Designing a minibinder against a DUF1993 protein

How does a small protein hold a surface where greasy and charged groups lie side by side? The target, a DUF1993 domain-containing protein from Myxococcia, offers a loop rich in polar side chains, flanked by aliphatic and aromatic patches. A binder must cover the nonpolar parts while finding partners for the polar groups it takes away from water.

Target sequence: MSSNLYDATVPIFTKHLTGANKWLDKAAAFAEAKKFDVQVLMDARLAPDQYHFIKQIQGACDQAKYTVAKLTGKEPPSHPDNERTINEVRARLKTAVDYLGTFKREEFNGAEERACKHTWMPASLRGGDYLDHFCLPNFHFHMTTAYAILRHNGVDVGKNDYIVELPFPKT

Starting binder, 68 residues: DFAEELLDLLDAAGLVDDSLRRLIDRVAANEDSGDDDDDDPLSDTEPMTRETLRASVENAIELSRIRQ

Predicted starting complex, target first:
Amino acid sequence: MSSNLYDATVPIFTKHLTGANKWLDKAAAFAEAKKFDVQVLMDARLAPDQYHFIKQIQGACDQAKYTVAKLTGKEPPSHPDNERTINEVRARLKTAVDYLGTFKREEFNGAEERACKHTWMPASLRGGDYLDHFCLPNFHFHMTTAYAILRHNGVDVGKNDYIVELPFPKT
Amino acid sequence: DFAEELLDLLDAAGLVDDSLRRLIDRVAANEDSGDDDDDDPLSDTEPMTRETLRASVENAIELSRIRQ
């Protein structure tokens, strides 16, 4: 089985970001059943000074975007953090997934050794280390925090909603 | 008084704790908002203004009622 950083990024980020739309469906259904505005969940924070649910989703979407752009040496598009409502969060998730869908596997050839740098970093990282030590932990930090905000407040999301599905081999 | 008002709201909802009290007191002491160090990707805390903290507290109280 050949190893390519496309396989560790595009399909995986796509799966998790698509799964978050289903969390939003559950959040909306929960808010309707409990007779409150789902906006309360969109604005919710796990701790009072942590970033709120929408910002956590924005952070995850941005992490997926920058990861694939940096690993392939591309300039990422601008996605302004201006979402305020659940439907705008759905649109942000779709924007991120659509961008991921523009990538082809061969564009990641050599990505493991590509120098990846953001302005906040004191030096570049090789692509493999950039992915393993920063991109994946940070993506899951934001996704897990968003999940936890919903779960803590009573939305019926569990581990199966987070993992989504496993890529069992074809027969 | 900003701090006193928020602490009274939180106390009425049963949500006050020492950590939250310290946060409110710290924000109340810094009337000028707008710290310019907000782009650290390893930070999970938002620079809080009085307006943002009030909104966060009101949201937390609403969520507390929903969870009951």
């Amino acid at each position: 089985m050949s190893s390519n950083l496309y396989d560790a990024t595009v399909p995986i980020f796509t799966k998790h970001l698509t799964g978050a739309n289903k969390w939003l469906d559950k959040a909306a259904a929960f808010a309707e059943a409990k007779k409150f505005d789902v906006q309360v969940l969109m604005d919710a924070r796990l701790a009072p000074d942590q970033y709120h649910f929408i910002k956590q989703i924005q952070g995850a979407c941005d992490q997926a975007k920058y990861t694939v752009a940096k690993l392939t040496g591309k300039e990422p598009p601008s996605h302004p953090d201006n979402e305020r409502t659940i439907n705008e969060v759905r649109a942000r998730l779709k924007t991120a997934v659509d961008y991921l869908g523009t990538f082809k596997r061969e564009e990641f050839n050599g990505a493991e050794e590509r120098a990846c740098k953001h302005t906040w970093m004191p030096a570049s990282l090789r692509g493999g280390d950039y992915l393993d030590h920063f991109c994946l932990p940070n993506f899951h930090f934001h996704m897990t925090t968003a999940y936890a905000i919903l779960r803590h407040n009573g939305v019926d999301v569990g581990k199966n909603d987070y993992i989504v599905e496993l890529p069992f081999p074809k027969t | 008084d900003f701090a006193e008002e928020l602490l009274d709201l939180l106390d009425a909802a049963g949500l006050v704790d020492d950590s939250l009290r310290r946060l409110i007191d710290r924000v109340a002491a810094n009337e000028d908002s707008g710290d310019d160090d907000d782009d650290d990707p390893l930070s999970d805390t938002e620079p809080m203004t009085r307006e943002t903290l009030r909104a966060s507290v009101e949201n937390a109280i609403e969520l507390s009622r929903i969870r009951q």

The binder meets this surface with its second helix, a long loop and its third helix. All structures and outcomes here are computed, so they predict binding and do not measure it. Each mutant is made from, and compared with, the best design so far, called the incumbent.

1. What does Ser19→Phe/Thr45→Ile do to the starting design? Prediction: it greatly destabilizes the complex. In the binder, Ser19 of helix 2 has no steady contact, while Thr45 in the loop rests against target Asp49. Both become more hydrophobic, but the mutant cannot be placed reliably on the target, so its contacts offer no explanation.

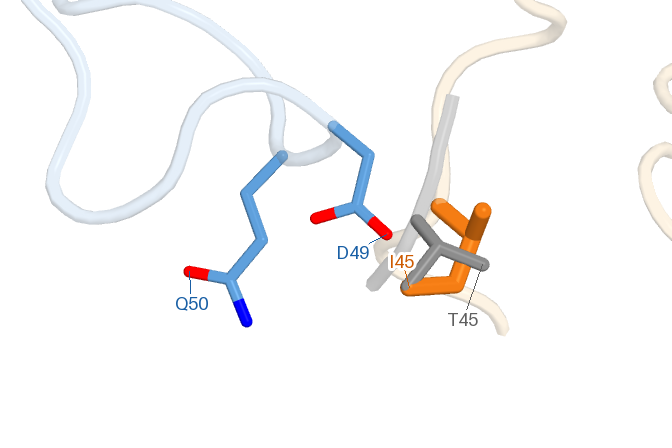
Thr45→Ile near target Asp49 and Gln50, with the old side chain gray, the new one orange and target residues blue. Only one of the repeated predictions is pictured each time, with dashes for its possible hydrogen bonds; some don't hold up in repeat predictions, and the text doesn't count them.

2. How does Glu62→Ile/Arg67→Ser, in helix 3, compare? Prediction: it underperforms in silico. Ile62 lies against target Val40, as the glutamate does. Ser67, however, gives up the arginine's packing on target His152 and Asn153 and its hydrogen bond to Asn153. The shorter reach is a plausible cause, although contacts also shift elsewhere.

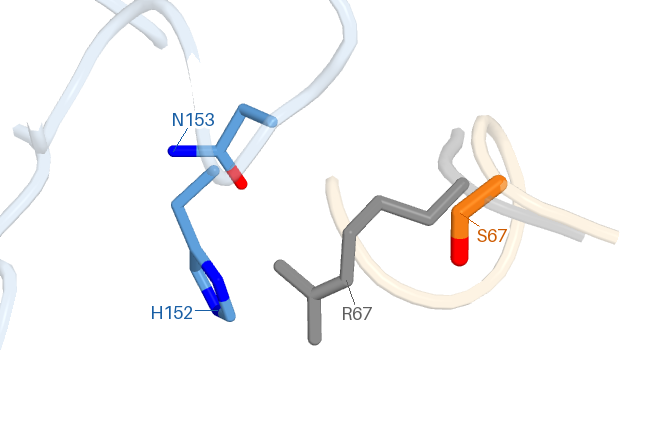
Arg67→Ser beside target His152 and Asn153.

3. What follows from Leu23→Glu/Asp44→Gln/Glu46→Leu/Asn59→Val? Prediction: affinity decreases sharply, and no dependable pose emerges. In the incumbent, Glu46 forms a salt bridge with target Arg45, Asp44 hydrogen-bonds to target Gln50, and Asn59 to the backbone of target Val40. Leucine and valine side chains cannot make such bonds, and Glu23 would bring negative charge near target Asp49. Any of these could contribute.

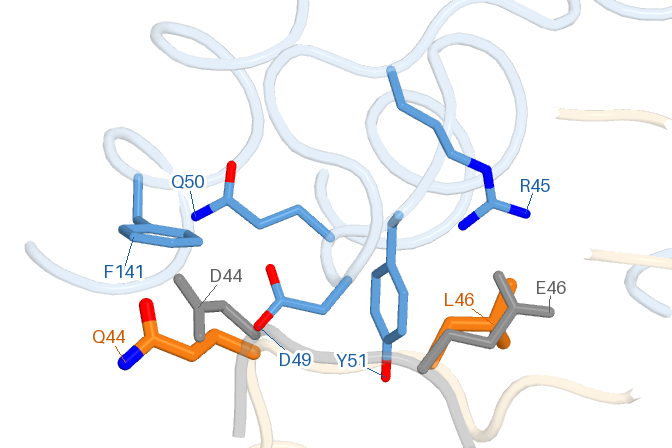
Glu46→Leu and Asp44→Gln with target Arg45, Asp49, Gln50, Tyr51 and Phe141.

4. How does the binder respond to Glu46→Pro/Asn59→Asp/Leu63→Tyr/Arg67→Lys? Prediction: binding is severely impaired, with no trustworthy model of the complex. Proline lacks both the charge of Glu46 and a backbone NH, while Asp59 cannot donate a hydrogen bond as asparagine does. Tyrosine may also crowd the spot where Leu63 meets target Val40, Ala44 and Asn153. These effects cannot be separated from each other or from Lys67.

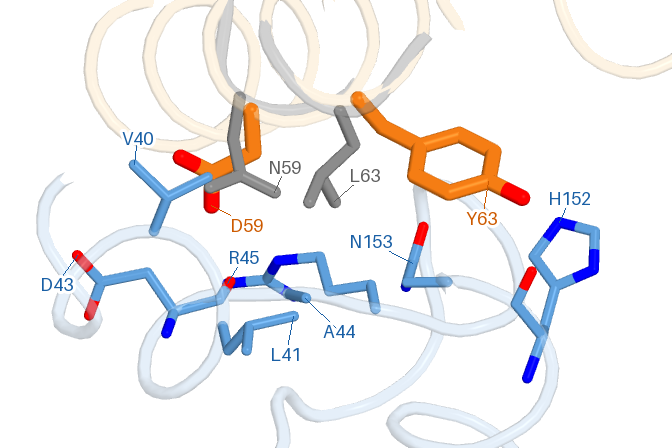
Asn59→Asp and Leu63→Tyr, overlaid on the incumbent's pose, near target Val40, Asp43, Ala44 and Asn153.

5. What is the effect of Glu46→Lys/Leu63→Val? Prediction: the complex is strongly destabilized. Lys46 still touches target Tyr51, but the salt bridge to target Arg45 and the backbone hydrogen bond with target Asp49 disappear. The smaller Val63 only grazes the target residues that leucine packs against. Reversed charge and looser packing probably both cost something.

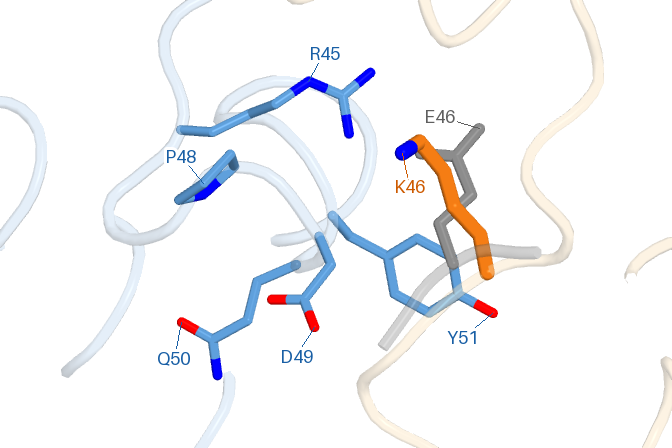
Glu46→Lys among target Arg45, Pro48, Asp49, Gln50 and Tyr51.

6. Where does Glu46→Arg/Arg67→Met leave the design? Prediction: it underperforms by a wide margin in silico and has no convincing pose. Arg46 would set a positive charge against target Arg45, and Met67 cannot reproduce the arginine's hydrogen bond to target Asn153. Losing polar partners in both regions may explain the result.

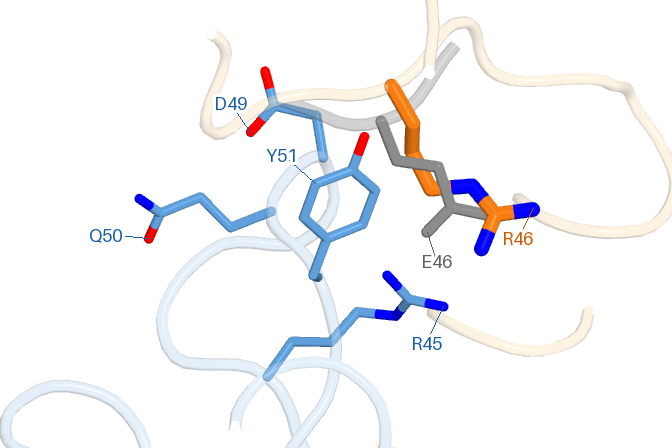
Glu46→Arg with target Arg45, Asp49, Gln50 and Tyr51.

7. What happens with Ser19→Phe/Asp38→Pro/Thr45→Ile/Ser64→Phe? Prediction: binding improves, and this mutant becomes the incumbent. Phe19 now lies against target Pro48 and Asp49, Ile45 keeps the contact with Asp49, and binder Asp44 gains hydrogen bonds to target Gln56 and the backbone of Tyr51. Yet Phe19 and Ile45 fare badly in mutant 1, so the difference lies with Pro38, Phe64 or both, neither of which steadily touches the target. Proline might stiffen the binder's loop, but the contacts do not settle this.

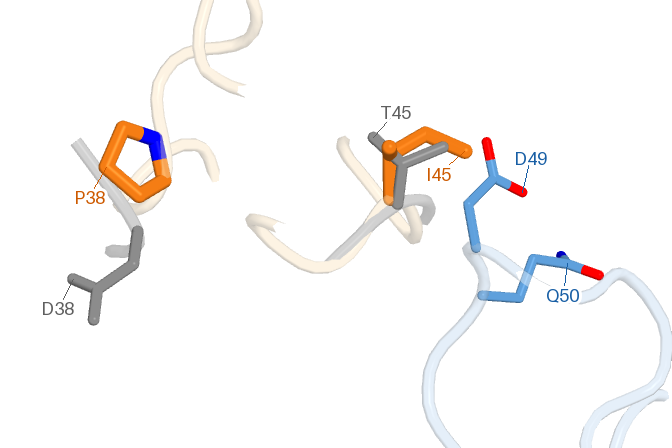
Thr45→Ile and Asp38→Pro, with target Asp49 and Gln50.

8. What do the loop mutations Asp36→Pro/Leu42→Met bring? Prediction: affinity is essentially unchanged, so neither is kept. Binder position 36 has no steady contact with either side chain, and Met42 takes over leucine's packing on target Phe134. That aromatic ring appears to accept either hydrophobic partner.

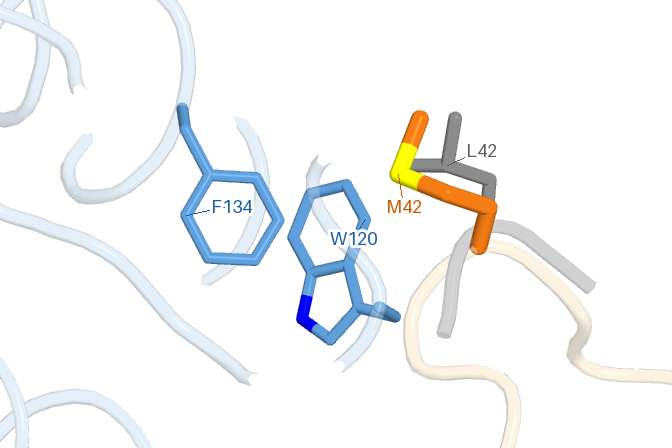
Leu42→Met near target Trp120 and Phe134.

9. How does Asp44→Gln/Glu46→Ala/Met48→Ile/Glu62→Tyr fare? Prediction: it greatly impairs binding, leaving the pose uncertain. The binder loses the carboxylates that engage target Gln50, Gln56 and Arg45. It also changes the shape of Met48, which touches target Asp49, and of Glu62, which touches target Val40. The missing acids are reasonable suspects, though neither is tested alone.

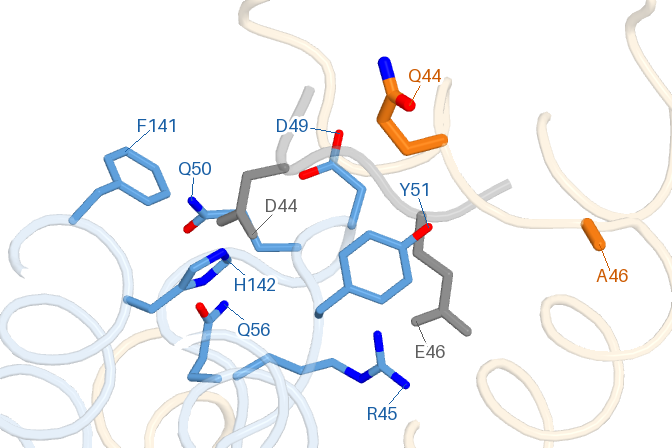
Asp44→Gln and Glu46→Ala, overlaid on the incumbent's pose, near target Arg45, Gln50, Tyr51, Gln56 and Phe141.

10. What comes of Pro41→Val/Pro47→Tyr/Ser56→Tyr/Asn59→Tyr? Prediction: affinity falls steeply, and the mutant finds no reliable placement. In the incumbent, Pro41 rests on target Trp120 and Pro47 brushes target Tyr51, while Ser56 and Asn59 hydrogen-bond to the target backbone at Pro48 and Val40. Removing prolines may loosen the binder's loop, and tyrosines may be too bulky where helix 3 approaches so closely.

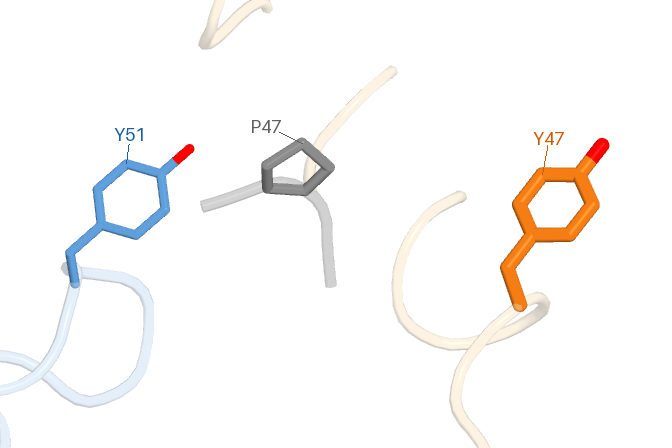
Pro47→Tyr, overlaid on the incumbent's pose, beside target Tyr51.

11. What difference does Leu7→His/Ser56→Val make? Prediction: it performs about the same in silico, and the incumbent stays. Binder position 7, in helix 1, makes no steady target contact. Val56 loses serine's hydrogen bond but packs against target Arg45 and Pro48, suggesting that a compact nonpolar contact can stand in for that bond.

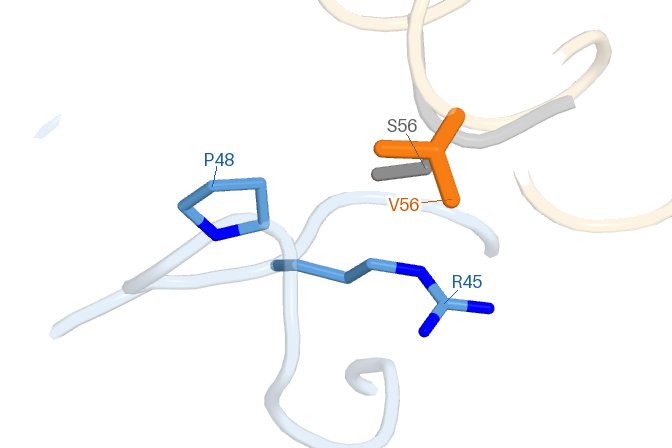
Ser56→Val beside target Arg45 and Pro48.

12. How does Phe19→Leu/Leu23→Asp/Glu46→His/Ile66→Val measure up? Prediction: the complex is heavily destabilized, with no credible pose. The incumbent's Phe19 and Leu23 cover target Pro48 and Asp49, and its Ile66 meets target Phe36; all become smaller. Asp23 may also repel target Asp49, and His46 has no negative charge to offer target Arg45.

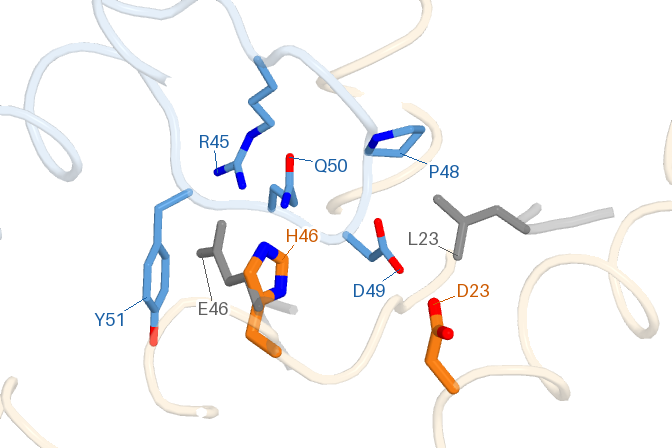
Glu46→His and Leu23→Asp with target Arg45, Pro48, Asp49, Gln50 and Tyr51.

13. What does Ser33→Thr/Leu42→Met do in the loop? Prediction: it stabilizes the complex, and both mutations are carried into a new incumbent. Met42 packs on target Phe134, and binder Pro41 regains its starting contact with that ring, while binder Asp44 loses its bonds to target Tyr51 and Gln56. Thr33 has no steady contact. Because Met42 also appears in the neutral mutant 8, it cannot simply take the credit; a subtle change in loop shape is one possibility.

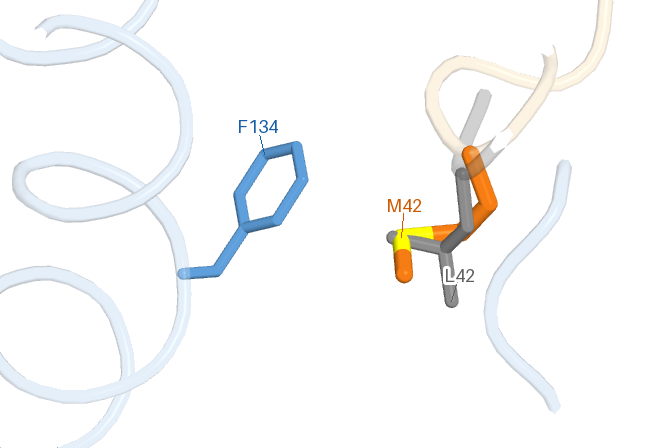
Leu42→Met beside target Phe134.

14. What is the outcome of Leu6→Met/Glu58→Pro? Prediction: binding is drastically impaired, and the model cannot settle on a pose. Neither binder position steadily touches the target. Proline inside a helix breaks its backbone hydrogen bonding, however, so Pro58 may distort helix 3 right beside Asn59. A contribution from Met6, in helix 1, cannot be excluded.

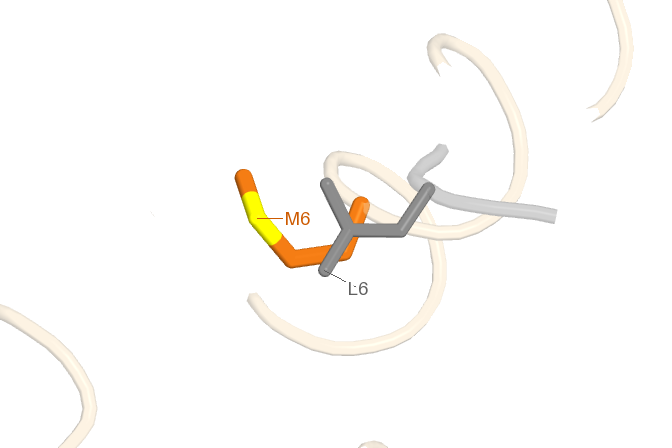
Leu6→Met, with no target residue close enough to be drawn.

15. What about Asp39→Glu/Ser56→Val? Prediction: affinity holds roughly level, and the incumbent is retained. Binder position 39, in the loop, stays without a steady contact. Val56 again trades the hydrogen bond to target Pro48 for packing on that residue and target Arg45, which supports the reading of mutant 11.

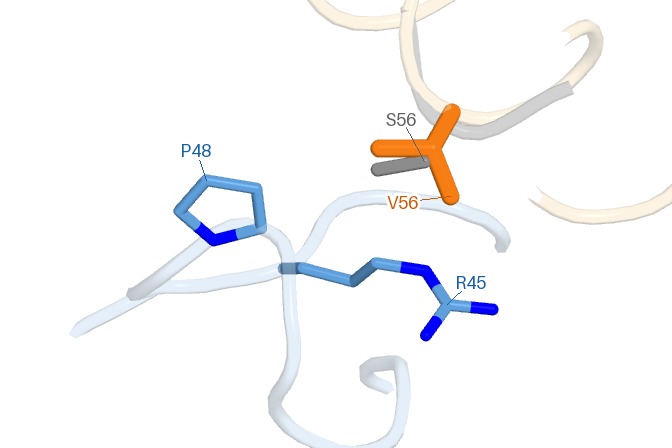
Ser56→Val with target Arg45 and Pro48.

16. How does Pro41→Phe/Glu46→Val/Thr52→Asp/Asn59→Ile perform? Prediction: it underperforms badly in silico. Phe41 leaves target Trp120 but reaches target Tyr66 and His118, while Asp52 loses a faint contact with target Arg45. Val46 keeps the backbone bond with target Asp49 without the salt bridge, and Ile59 packs on target Asp43 and Ala44 without the bond to Val40. The new packing apparently fails to repay the lost polar interactions.

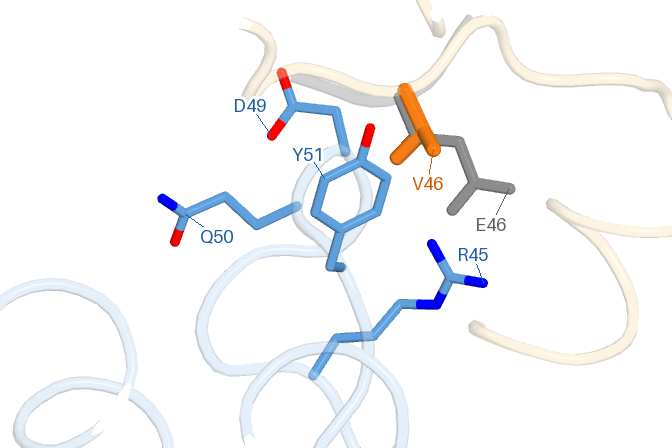
Glu46→Val with target Arg45, Asp49, Gln50 and Tyr51.

17. What results from Thr33→Ser/Pro38→Asp/Ile45→Thr/Phe64→His? Prediction: affinity decreases. The first three mutations restore starting residues. Thr45 only skims target Asp49, where isoleucine packs against it, and binder Asp44 and Arg67 lose packing on target Gln50 and Asn153, respectively. The other mutated positions have little or no contact, so the replaced residues seem useful as a group, perhaps partly through the binder's own shape.

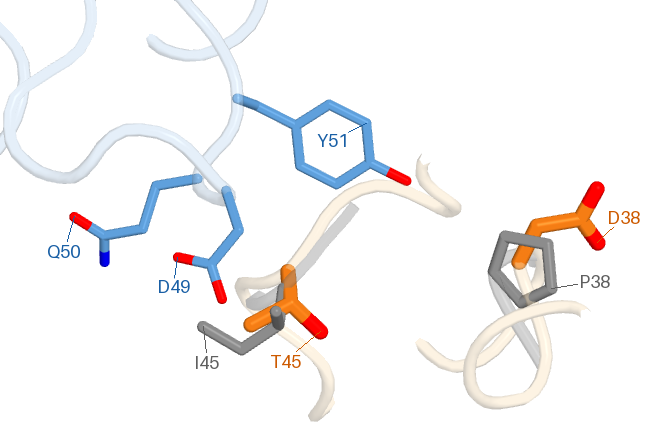
Ile45→Thr and Pro38→Asp, with target Asp49, Gln50 and Tyr51.

18. How does Leu20→Phe/Asp44→Glu/Ile66→Met/Arg67→Asp affect the complex? Prediction: it is destabilized. Phe20 and Met66 preserve contacts with target Pro48 and Phe36, and Glu44 still hydrogen-bonds to target Gln50, though it no longer packs there. Asp67 loses hold of target His152 and Asn153. As in mutant 2, this is the most conspicuous loss, and new loop contacts with target Trp120 and Tyr51 apparently do not offset it.

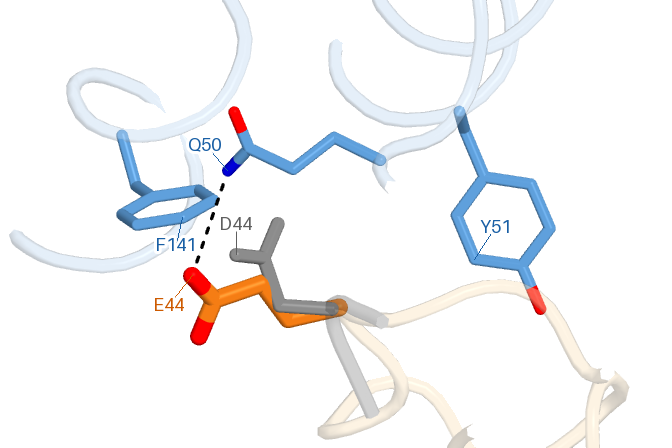
Asp44→Glu with target Gln50, Tyr51 and Phe141.

19. What does Met48→Gln/Leu63→Ala do? Prediction: binding is greatly impaired, and no secure pose remains. Gln48 makes the binder's contact with target Asp49 more polar, while Ala63 removes most of the side chain that sits against target Val40, Ala44 and Asn153. A packing gap would fit the result with valine in mutant 5, but glutamine may share the responsibility.

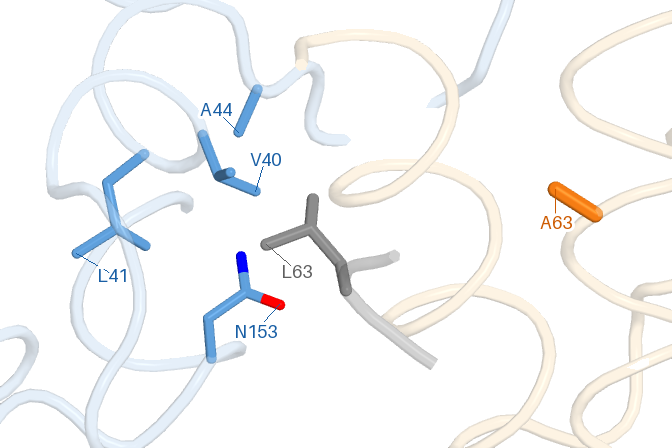
Leu63→Ala, overlaid on the incumbent's pose, near target Val40, Leu41, Ala44 and Asn153.

The best design overall is mutant 13, which differs from the start by Ser19→Phe/Ser33→Thr/Asp38→Pro/Leu42→Met/Thr45→Ile/Ser64→Phe. It far outperforms the starting binder in silico, and its interface is modelled with confidence.

Final sequence: DFAEELLDLLDAAGLVDDFLRRLIDRVAANEDTGDDDPDDPMSDIEPMTRETLRASVENAIELFRIRQ

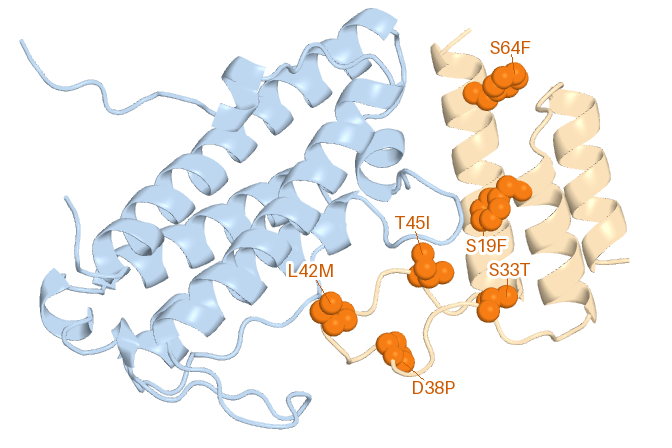
The whole final complex, with the target pale blue, the binder pale orange and the side chains that differ from the start as orange spheres.

What does this target want from a binder? Because mutations always come in groups, preferences at single positions are inferences. At the target's polar loop, the predictions favor binder Glu46 opposite target Arg45 and binder Asp44 bonding to target Gln50. In binder helix 3, they favor Asn59 for the backbone of target Val40, a leucine-sized side chain at 63 against target Val40 and Ala44, and the long, hydrogen-bonding Arg67 for target His152 and Asn153. Every mutant that replaces one of these is predicted to bind less well.

Around that core, the predictions favor nonpolar cover: binder Phe19, Leu20 and Leu23 over target Pro48, Ile45 and Met48 beside target Asp49, Pro41 and a methionine or leucine at 42 on the target's Trp120 and Phe134 patch, and Ile66 on target Phe36. Binder position 56 accepts serine or valine. Thr33, Pro38 and Phe64 belong to the favored combination despite little direct contact. The predictions argue against neutralizing or reversing the binder's charge at 46, placing an acid at 23, shrinking 63 or 67, putting tyrosines where helix 3 fits closely, and introducing proline within that helix.